The starting design is an antibody Fv modelled against a bacterial MarR family transcriptional regulator, where it covers a site formed largely by the two ends of the target chain.

Target sequence: MEIDKVSLLILSILQESNATRPGTGMTLREIANEVNLSADRTYALITVSRKVWAMRDMGYVTSKLKTNKADMFYISAKGKEIREVLLSEE

Starting design: VH: QVQLVQSGAEVKETGESLNISCKVSGNSDTAYSISWVRQMPGNGLEWMGRIVPFLSRTNYRPSFQGHVTISADKSTSTAYLQWRSLKASDTAMYYCARASFYVTSSGGPYPLTDIWGQGTMVTVSS VL: EIVMTQSPLTLPVTPGAPASISCRSSQSLLYNGEINYLDWYLQKPGQSPQLLIYLASDRFSGVPDRFSGSGSGTDFTLKISRVEAEDVGVYYCMQNLRLPDFGQGTRLEIK

The predicted pose of the binder on its target:
Amino acid sequence: MEIDKVSLLILSILQESNATRPGTGMTLREIANEVNLSADRTYALITVSRKVWAMRDMGYVTSKLKTNKADMFYISAKGKEIREVLLSEE
Amino acid sequence: QVQLVQSGAEVKETGESLNISCKVSGNSDTAYSISWVRQMPGNGLEWMGRIVPFLSRTNYRPSFQGHVTISADKSTSTAYLQWRSLKASDTAMYYCARASFYVTSSGGPYPLTDIWGQGTMVTVSS
Amino acid sequence: EIVMTQSPLTLPVTPGAPASISCRSSQSLLYNGEINYLDWYLQKPGQSPQLLIYLASDRFSGVPDRFSGSGSGTDFTLKISRVEAEDVGVYYCMQNLRLPDFGQGTRLEIK
């Protein structure tokens, strides 16, 4: 299965923003904002959200159960591994 | 169909600067990297470095870091290999190569280098 | 840096005969007990390299089934069941677990 640009960018955003633990996650809106600062076009929130949800289903992204707030998302250990392999990081 | 088209052959002198290019056609939403590979006359292939243009992320083999610069222009889908001061030992064929990023059915990631440019011959005289 | 060592460096083969090329890595290329990051390329005379085998054993699209790859960890083999004239060139293994490293190449020649 081929990986698209937005999915790889989301993983990079989570890692580089230190969204790596339950306490340091990002909301979907925060993720979409960062995607749109980095991309050469604008992506709708629902487009980015669907990518985040798909990566959660694959185990690359994890969410913290909200307490009356939006879900918080962070990169999983598996997500870190695939990013490191693809980008030749340590 | 994706193609990599490199700039033409170069004949240069020691100390001159040089910028060679690799234009990527036919890409869309695919994540990819562009690598540069050197082949000195009569020798094997030598990976120099790569760029992931969408992430503006560059990796170099340590022996090439500081000697060459790899960059990309996202608006033209073109990657570059640049020297500020050529040496005679830079005489070689230079290839660019594209890798797409894949995940196996078991979730294992791998880059797949499936497309190569035609090569750019660089000759540096002393 | 992972040292990739190929043998033989030159391989003369009678047309129609089998050929076998060995590639050894200084470190294991096996990831998560499952995936070997070892690719094989062919560079025909005067041409750019072309991908033959990826992940040690998977044939790239359009590569004839007379080419097969095998091995795991540090020892890998490329086999050609019946060598044809169009198979002449230099074969390279490459590790892709980290920053890539090529083997030194095996020149296949027809006798």

All structures and effects on binding are computed rather than measured. Numbering runs sequentially along each chain, not by an antibody scheme, and binder residues are marked heavy-chain or light-chain.

Heavy-chain D29 and A31 in CDR-H1, with F101 and V103 in CDR-H3, form backbone hydrogen bonds along the target's M1, I3 and K5. CDR-H2 covers target L8, L9 and L87, and its R57 pairs with target E16 and E89. Heavy-chain P109 and light-chain Y31 and Y37 rest on the target helix carrying V85. Each candidate is made from, and compared with, the best design so far, called the template.

## Candidate 1

With heavy-chain Y102→L + light-chain R98→K introduced, predicted affinity holds about steady. In CDR-H3, the leucine keeps the tyrosine's packing against target E2 but loses M1. In CDR-L3, the lysine meets target E90, whereas the arginine only grazed S88. The template is unchanged.

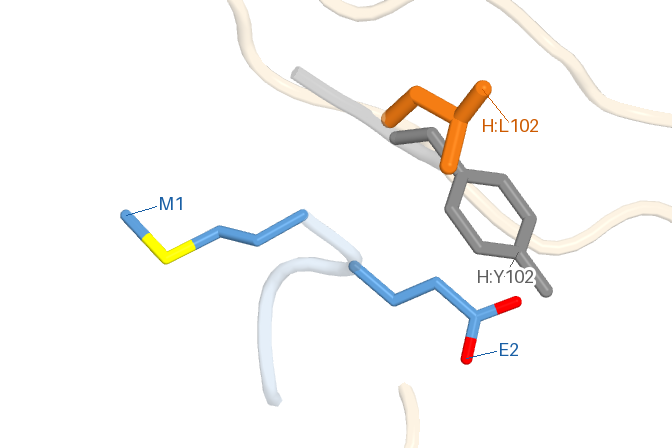
Heavy-chain Y102→L beside target M1 and E2, with the old side chain gray, the new one orange and target residues blue. In every panel, a dashed line is a polar contact in that particular model; the text follows the consensus of the predictions, so the two can differ.

## Candidate 2

Given light-chain Y31→L + R98→K, the binder is predicted to bind better. The CDR-L1 leucine lies against target E81 instead of V85, while the lysine, like the arginine, only brushes target S88. The altered packing points to the leucine, although neither substitution is tested alone. Both enter the template.

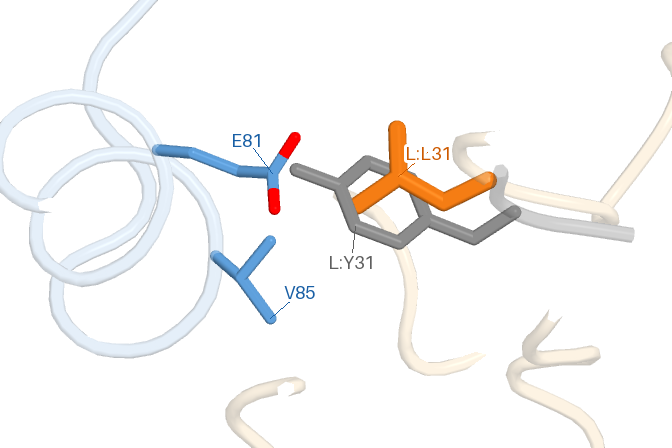
Light-chain Y31→L with target E81 and V85.

## Candidate 3

The predicted effect of heavy-chain D29→Y + G107→Q is to reduce binding. The tyrosine restores a backbone hydrogen bond to target K5, but the glutamine loses the glycine's light contact with target Y60, K78 and I82. Heavy-chain V103 also stops packing against target M1 and I3, so replacing the flexible glycine may disturb CDR-H3. Neither substitution is kept.

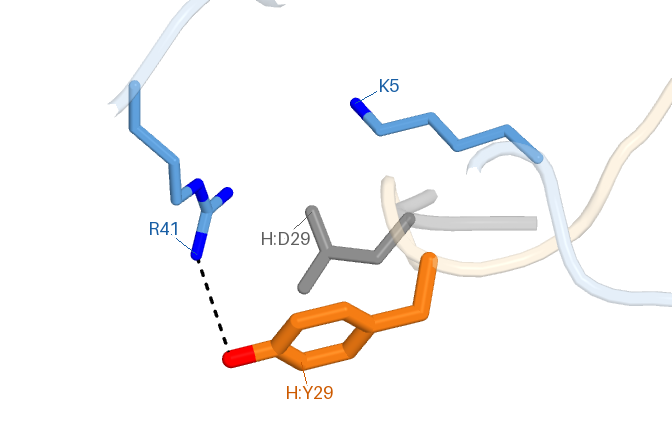
Heavy-chain D29→Y with target K5 and R41.

## Candidate 4

The heavy-chain Y102→E + light-chain N32→H variant is expected to bind less tightly than the template. The glutamate gives up packing against target M1 and puts a negative charge near target E2. The histidine preserves the asparagine's hydrogen bond to target E81 and adds packing there, leaving charge repulsion as the more plausible cause. The template stands.

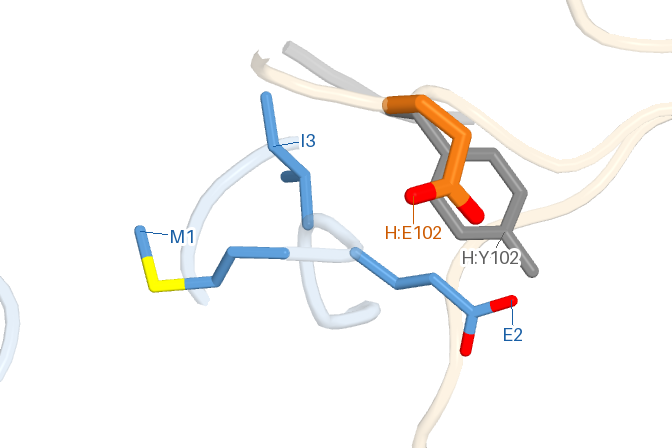
Heavy-chain Y102→E with target M1, E2 and I3.

## Candidate 5

With heavy-chain A31→E + V103→L introduced, predicted affinity falls sharply. In the template, the alanine lies against target K5, and the valine pairs with the backbone of target M1 while touching M1 and I3. The variant cannot be placed reliably, so its contacts offer no explanation, though glutamate may fit poorly so near the target backbone. The pair is discarded.

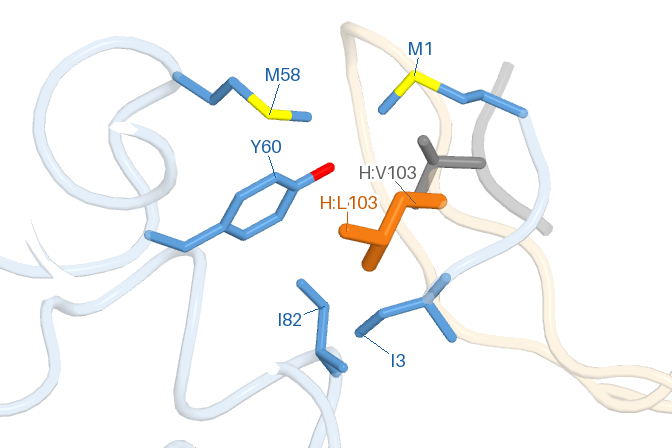
Heavy-chain V103→L with target M1, I3, M58, Y60 and I82.

## Candidate 6

If the binder is given heavy-chain F54→H + light-chain L31→R, it is expected to bind better. The CDR-H2 phenylalanine lay against target K5 and L8; histidine, a polar ring, stays against K5 and hydrogen-bonds to its backbone. Heavy-chain A31 also regains its backbone bond to target I3. The arginine loses the leucine's contact with target E81 and finds no stable partner here, which suggests that the gain lies in the heavy chain. Both substitutions are carried forward.

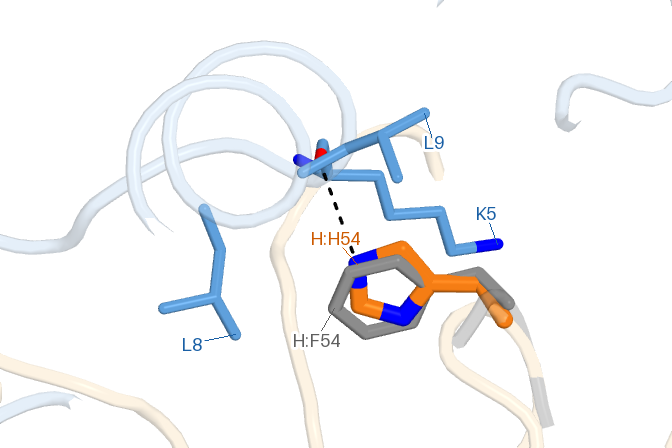
Heavy-chain F54→H with target K5, L8 and L9.

## Candidate 7

Relative to the template, heavy-chain R50→S + light-chain Y37→D is predicted to weaken binding. The arginine and tyrosine only skim target V85 and E81, respectively, and their shorter replacements make no lasting contact. Such small losses explain little, but both substitutions make the binder more negative near an acidic helix, which may be unfavorable. Neither is retained.

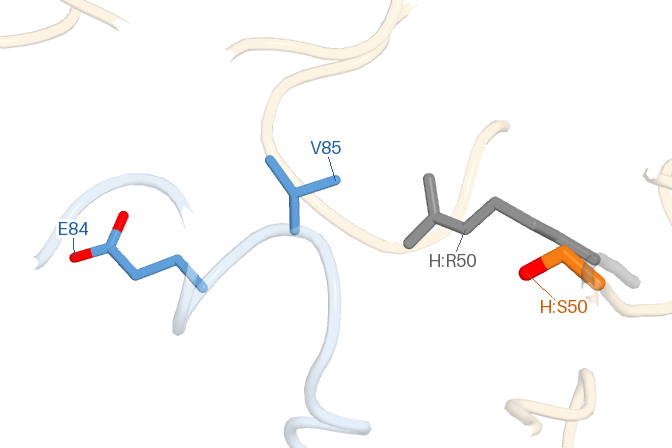
Heavy-chain R50→S with target E84 and V85.

## Candidate 8

The heavy-chain T30→A + P111→A variant is predicted to bind more tightly than the template. The CDR-H1 alanine meets target E2 as the threonine did, and the CDR-H3 alanine just reaches target L86, where the proline had no stable contact. Hydrogen bonds return between heavy-chain S28 and target K5, and between heavy-chain R50 and the backbone of target L86, although heavy-chain S100 loses its bond to target E2. The smaller residues may let the loops settle better. This becomes the template.

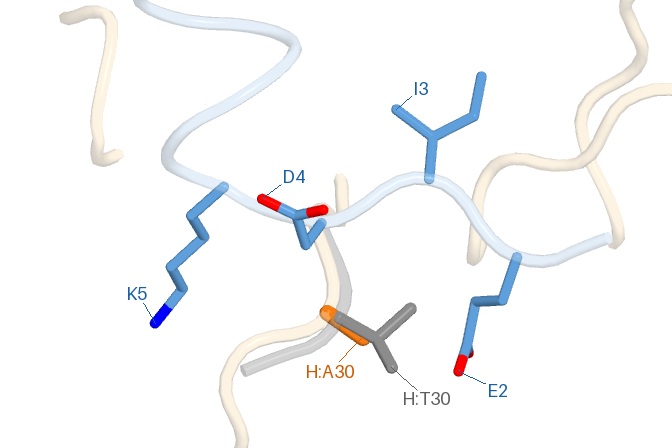
Heavy-chain T30→A with target E2, I3, D4 and K5.

## Candidate 9

With heavy-chain V52→E + N59→T introduced, computed affinity drops steeply. Both original CDR-H2 residues lightly touch target L87, and the asparagine also reaches S88. No dependable bound arrangement emerges for the variant, so the cost of placing a charge beside leucine is only a possible explanation. The template is unchanged.

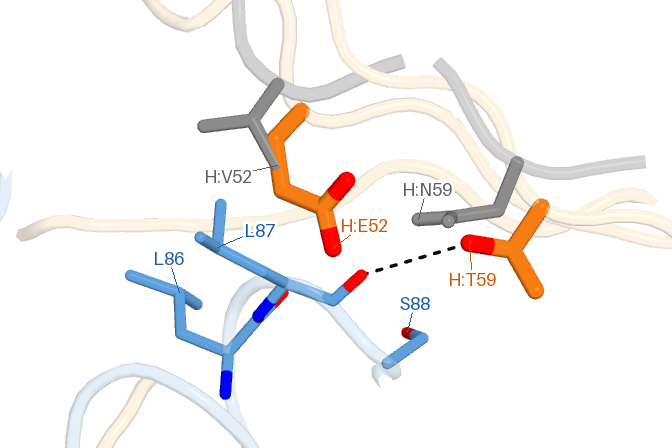
Heavy-chain V52→E + N59→T with target L86, L87 and S88.

## Candidate 10

Given heavy-chain Y32→F + light-chain L97→K, the binder is expected to bind much as before. Either aromatic ring lies against target K5, suggesting that the hydroxyl is dispensable, and neither leucine nor lysine engages the target from CDR-L3. Light-chain R31 loses a salt bridge to target E84 that it makes in the current template, with no evident net cost. The pair is not adopted.

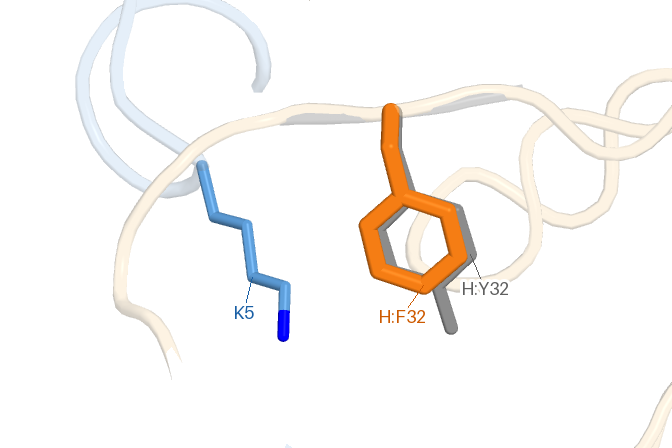
Heavy-chain Y32→F with target K5.

## Candidate 11

The expected effect of heavy-chain Y32→F + V103→F is to improve binding. Heavy-chain F32 again keeps the contact with target K5. Where the valine reached only target M1 and I3, heavy-chain F103 fills a hydrophobic pocket lined by target I3, L11, M55, M58 and Y60, while preserving the backbone bond to M1. Since Y32→F brought no gain in the previous pairing, pocket filling is the likelier cause. Both substitutions join the template.

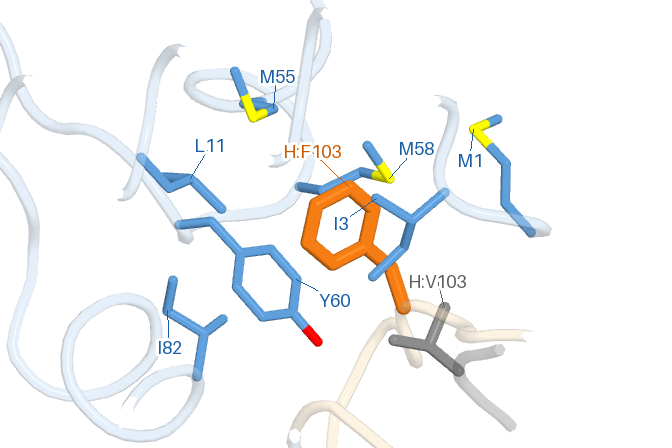
Heavy-chain V103→F with target M1, I3, L11, M55, M58, Y60 and I82.

## Candidate 12

The heavy-chain G108→N + light-chain R31→Y variant is predicted to bind less tightly than the template. The asparagine loses the glycine's glancing contact with target Y60, K78 and E81. The tyrosine trades the arginine's salt bridge with target E84 for a hydrogen bond to E81 and packing against V85. Lost charge pairing or reduced loop flexibility could be responsible, and neither substitution is kept.

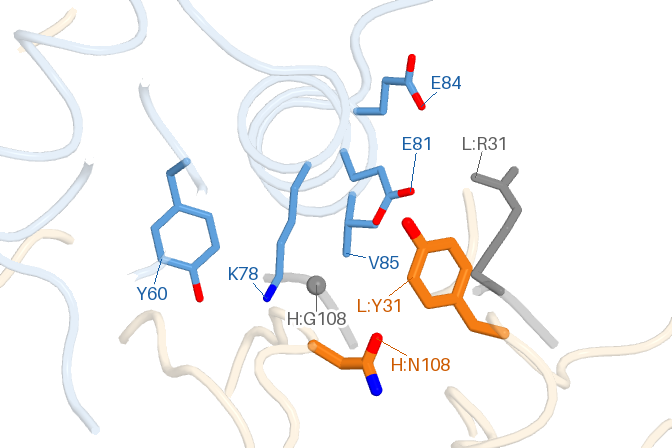
Light-chain R31→Y + heavy-chain G108→N with target Y60, K78, E81, E84 and V85.

## Candidate 13

With heavy-chain D29→A + Y110→D introduced, predicted affinity falls far below the template's. The alanine retains the backbone bond to target K5, and the new aspartate grazes target I82 and L86 much as the tyrosine grazed V85 and L86. Elsewhere, heavy-chain H54, R57 and S105 lose hydrogen bonds to target K5, S12 and K78, respectively. The local contacts hardly explain so large a fall; the tyrosine may support the shape of CDR-H3. The pair is dropped.

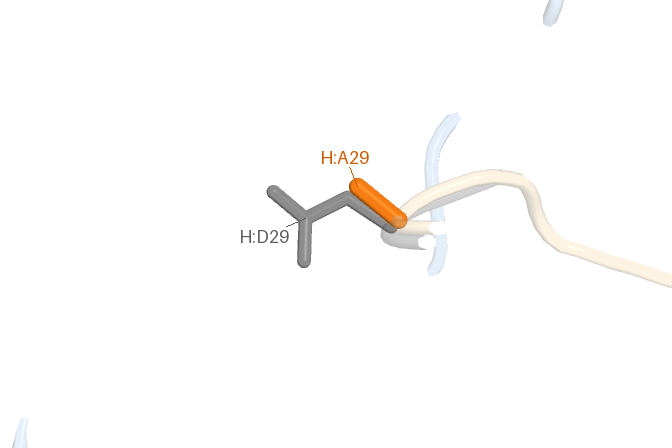
Heavy-chain D29→A, with no target residue near enough to be drawn.

## Candidate 14

If the binder is given heavy-chain H54→F + T104→D, it is expected to bind worse. Phenylalanine still touches target K5 but loses the histidine's hydrogen bond to that backbone and its packing against L8. The aspartate keeps the threonine's backbone hydrogen bond to target Y60. Together with candidate 6, this suggests a preference for histidine, though the added charge may also matter. The template stands.

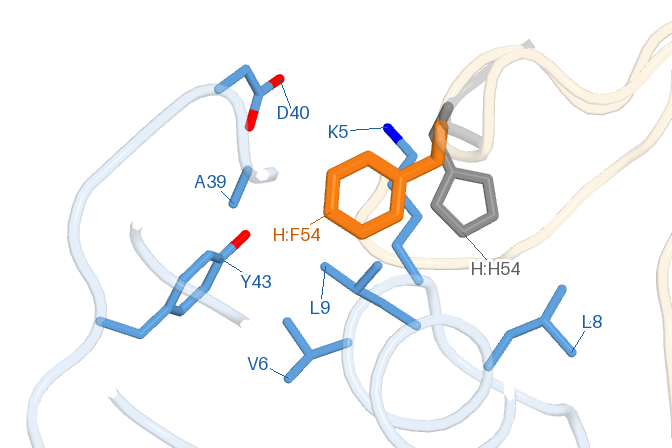
Heavy-chain H54→F with nearby target residues, including K5, L8 and L9.

## Candidate 15

Relative to the template, heavy-chain F103→M + light-chain R31→L reduces modelled binding. Methionine keeps the backbone bond and touches target M1, I3, Y60 and I82, but misses L11, M55 and M58, which the ring reached. Leucine exchanges the salt bridge with target E84 for packing against E81. Either loss could contribute, and neither substitution is carried forward.

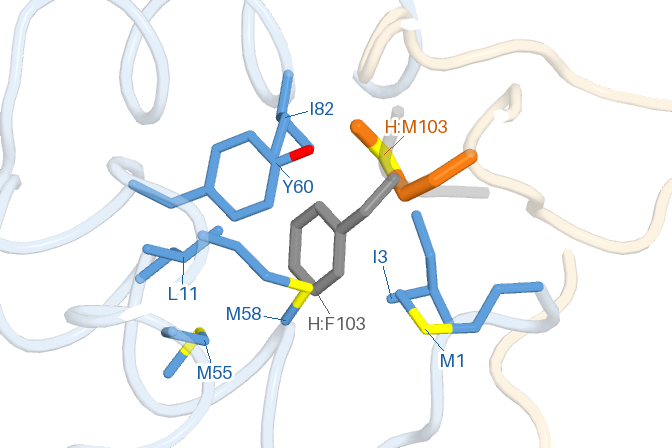
Heavy-chain F103→M with target M1, I3, L11, M55, M58, Y60 and I82.

## The resulting design

Candidate 11 is the best design overall, with a confidently modelled interface and far better predicted binding than the start. It carries heavy-chain T30→A + Y32→F + F54→H + V103→F + P111→A and light-chain Y31→R + R98→K.

Final design: VH: QVQLVQSGAEVKETGESLNISCKVSGNSDAAFSISWVRQMPGNGLEWMGRIVPHLSRTNYRPSFQGHVTISADKSTSTAYLQWRSLKASDTAMYYCARASFYFTSSGGPYALTDIWGQGTMVTVSS VL: EIVMTQSPLTLPVTPGAPASISCRSSQSLLRNGEINYLDWYLQKPGQSPQLLIYLASDRFSGVPDRFSGSGSGTDFTLKISRVEAEDVGVYYCMQNLKLPDFGQGTRLEIK

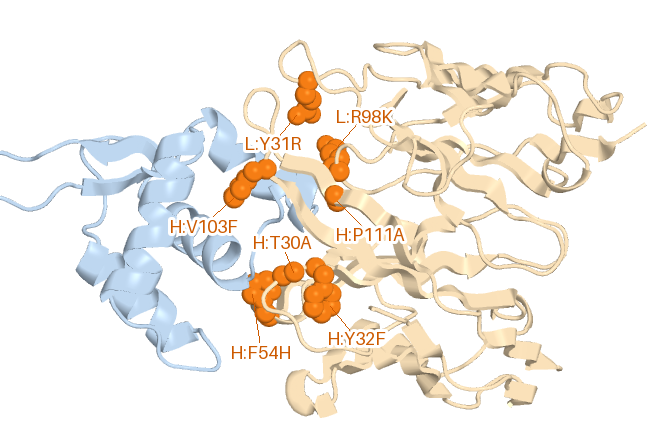
The whole final complex, with the target pale blue, the binder pale orange and side chains that differ from the start as orange spheres.

The predictions favor a binder that pairs with the backbone of the target's N-terminus through heavy-chain positions 29, 31, 101 and 103. Because substitutions come in pairs, individual preferences remain inferences. In the heavy chain, these are an aromatic ring at 103 for the hydrophobic pocket, a hydrogen-bonding histidine at 54, small residues at 30, 31 and 111, and nonpolar side chains at 52, 55, 101 and 109 over the target's leucine-rich surface. Around that core, positive charges suit the acidic rim: heavy-chain R57 meets target E16 and E89, and light-chain R31 and K98 meet target E84.

The predictions disfavor added negative charge most consistently, since every candidate introducing aspartate or glutamate fares worse. They also caution against replacing heavy-chain G107, G108 or Y110, which make little direct contact but may help CDR-H3 hold its shape against the target.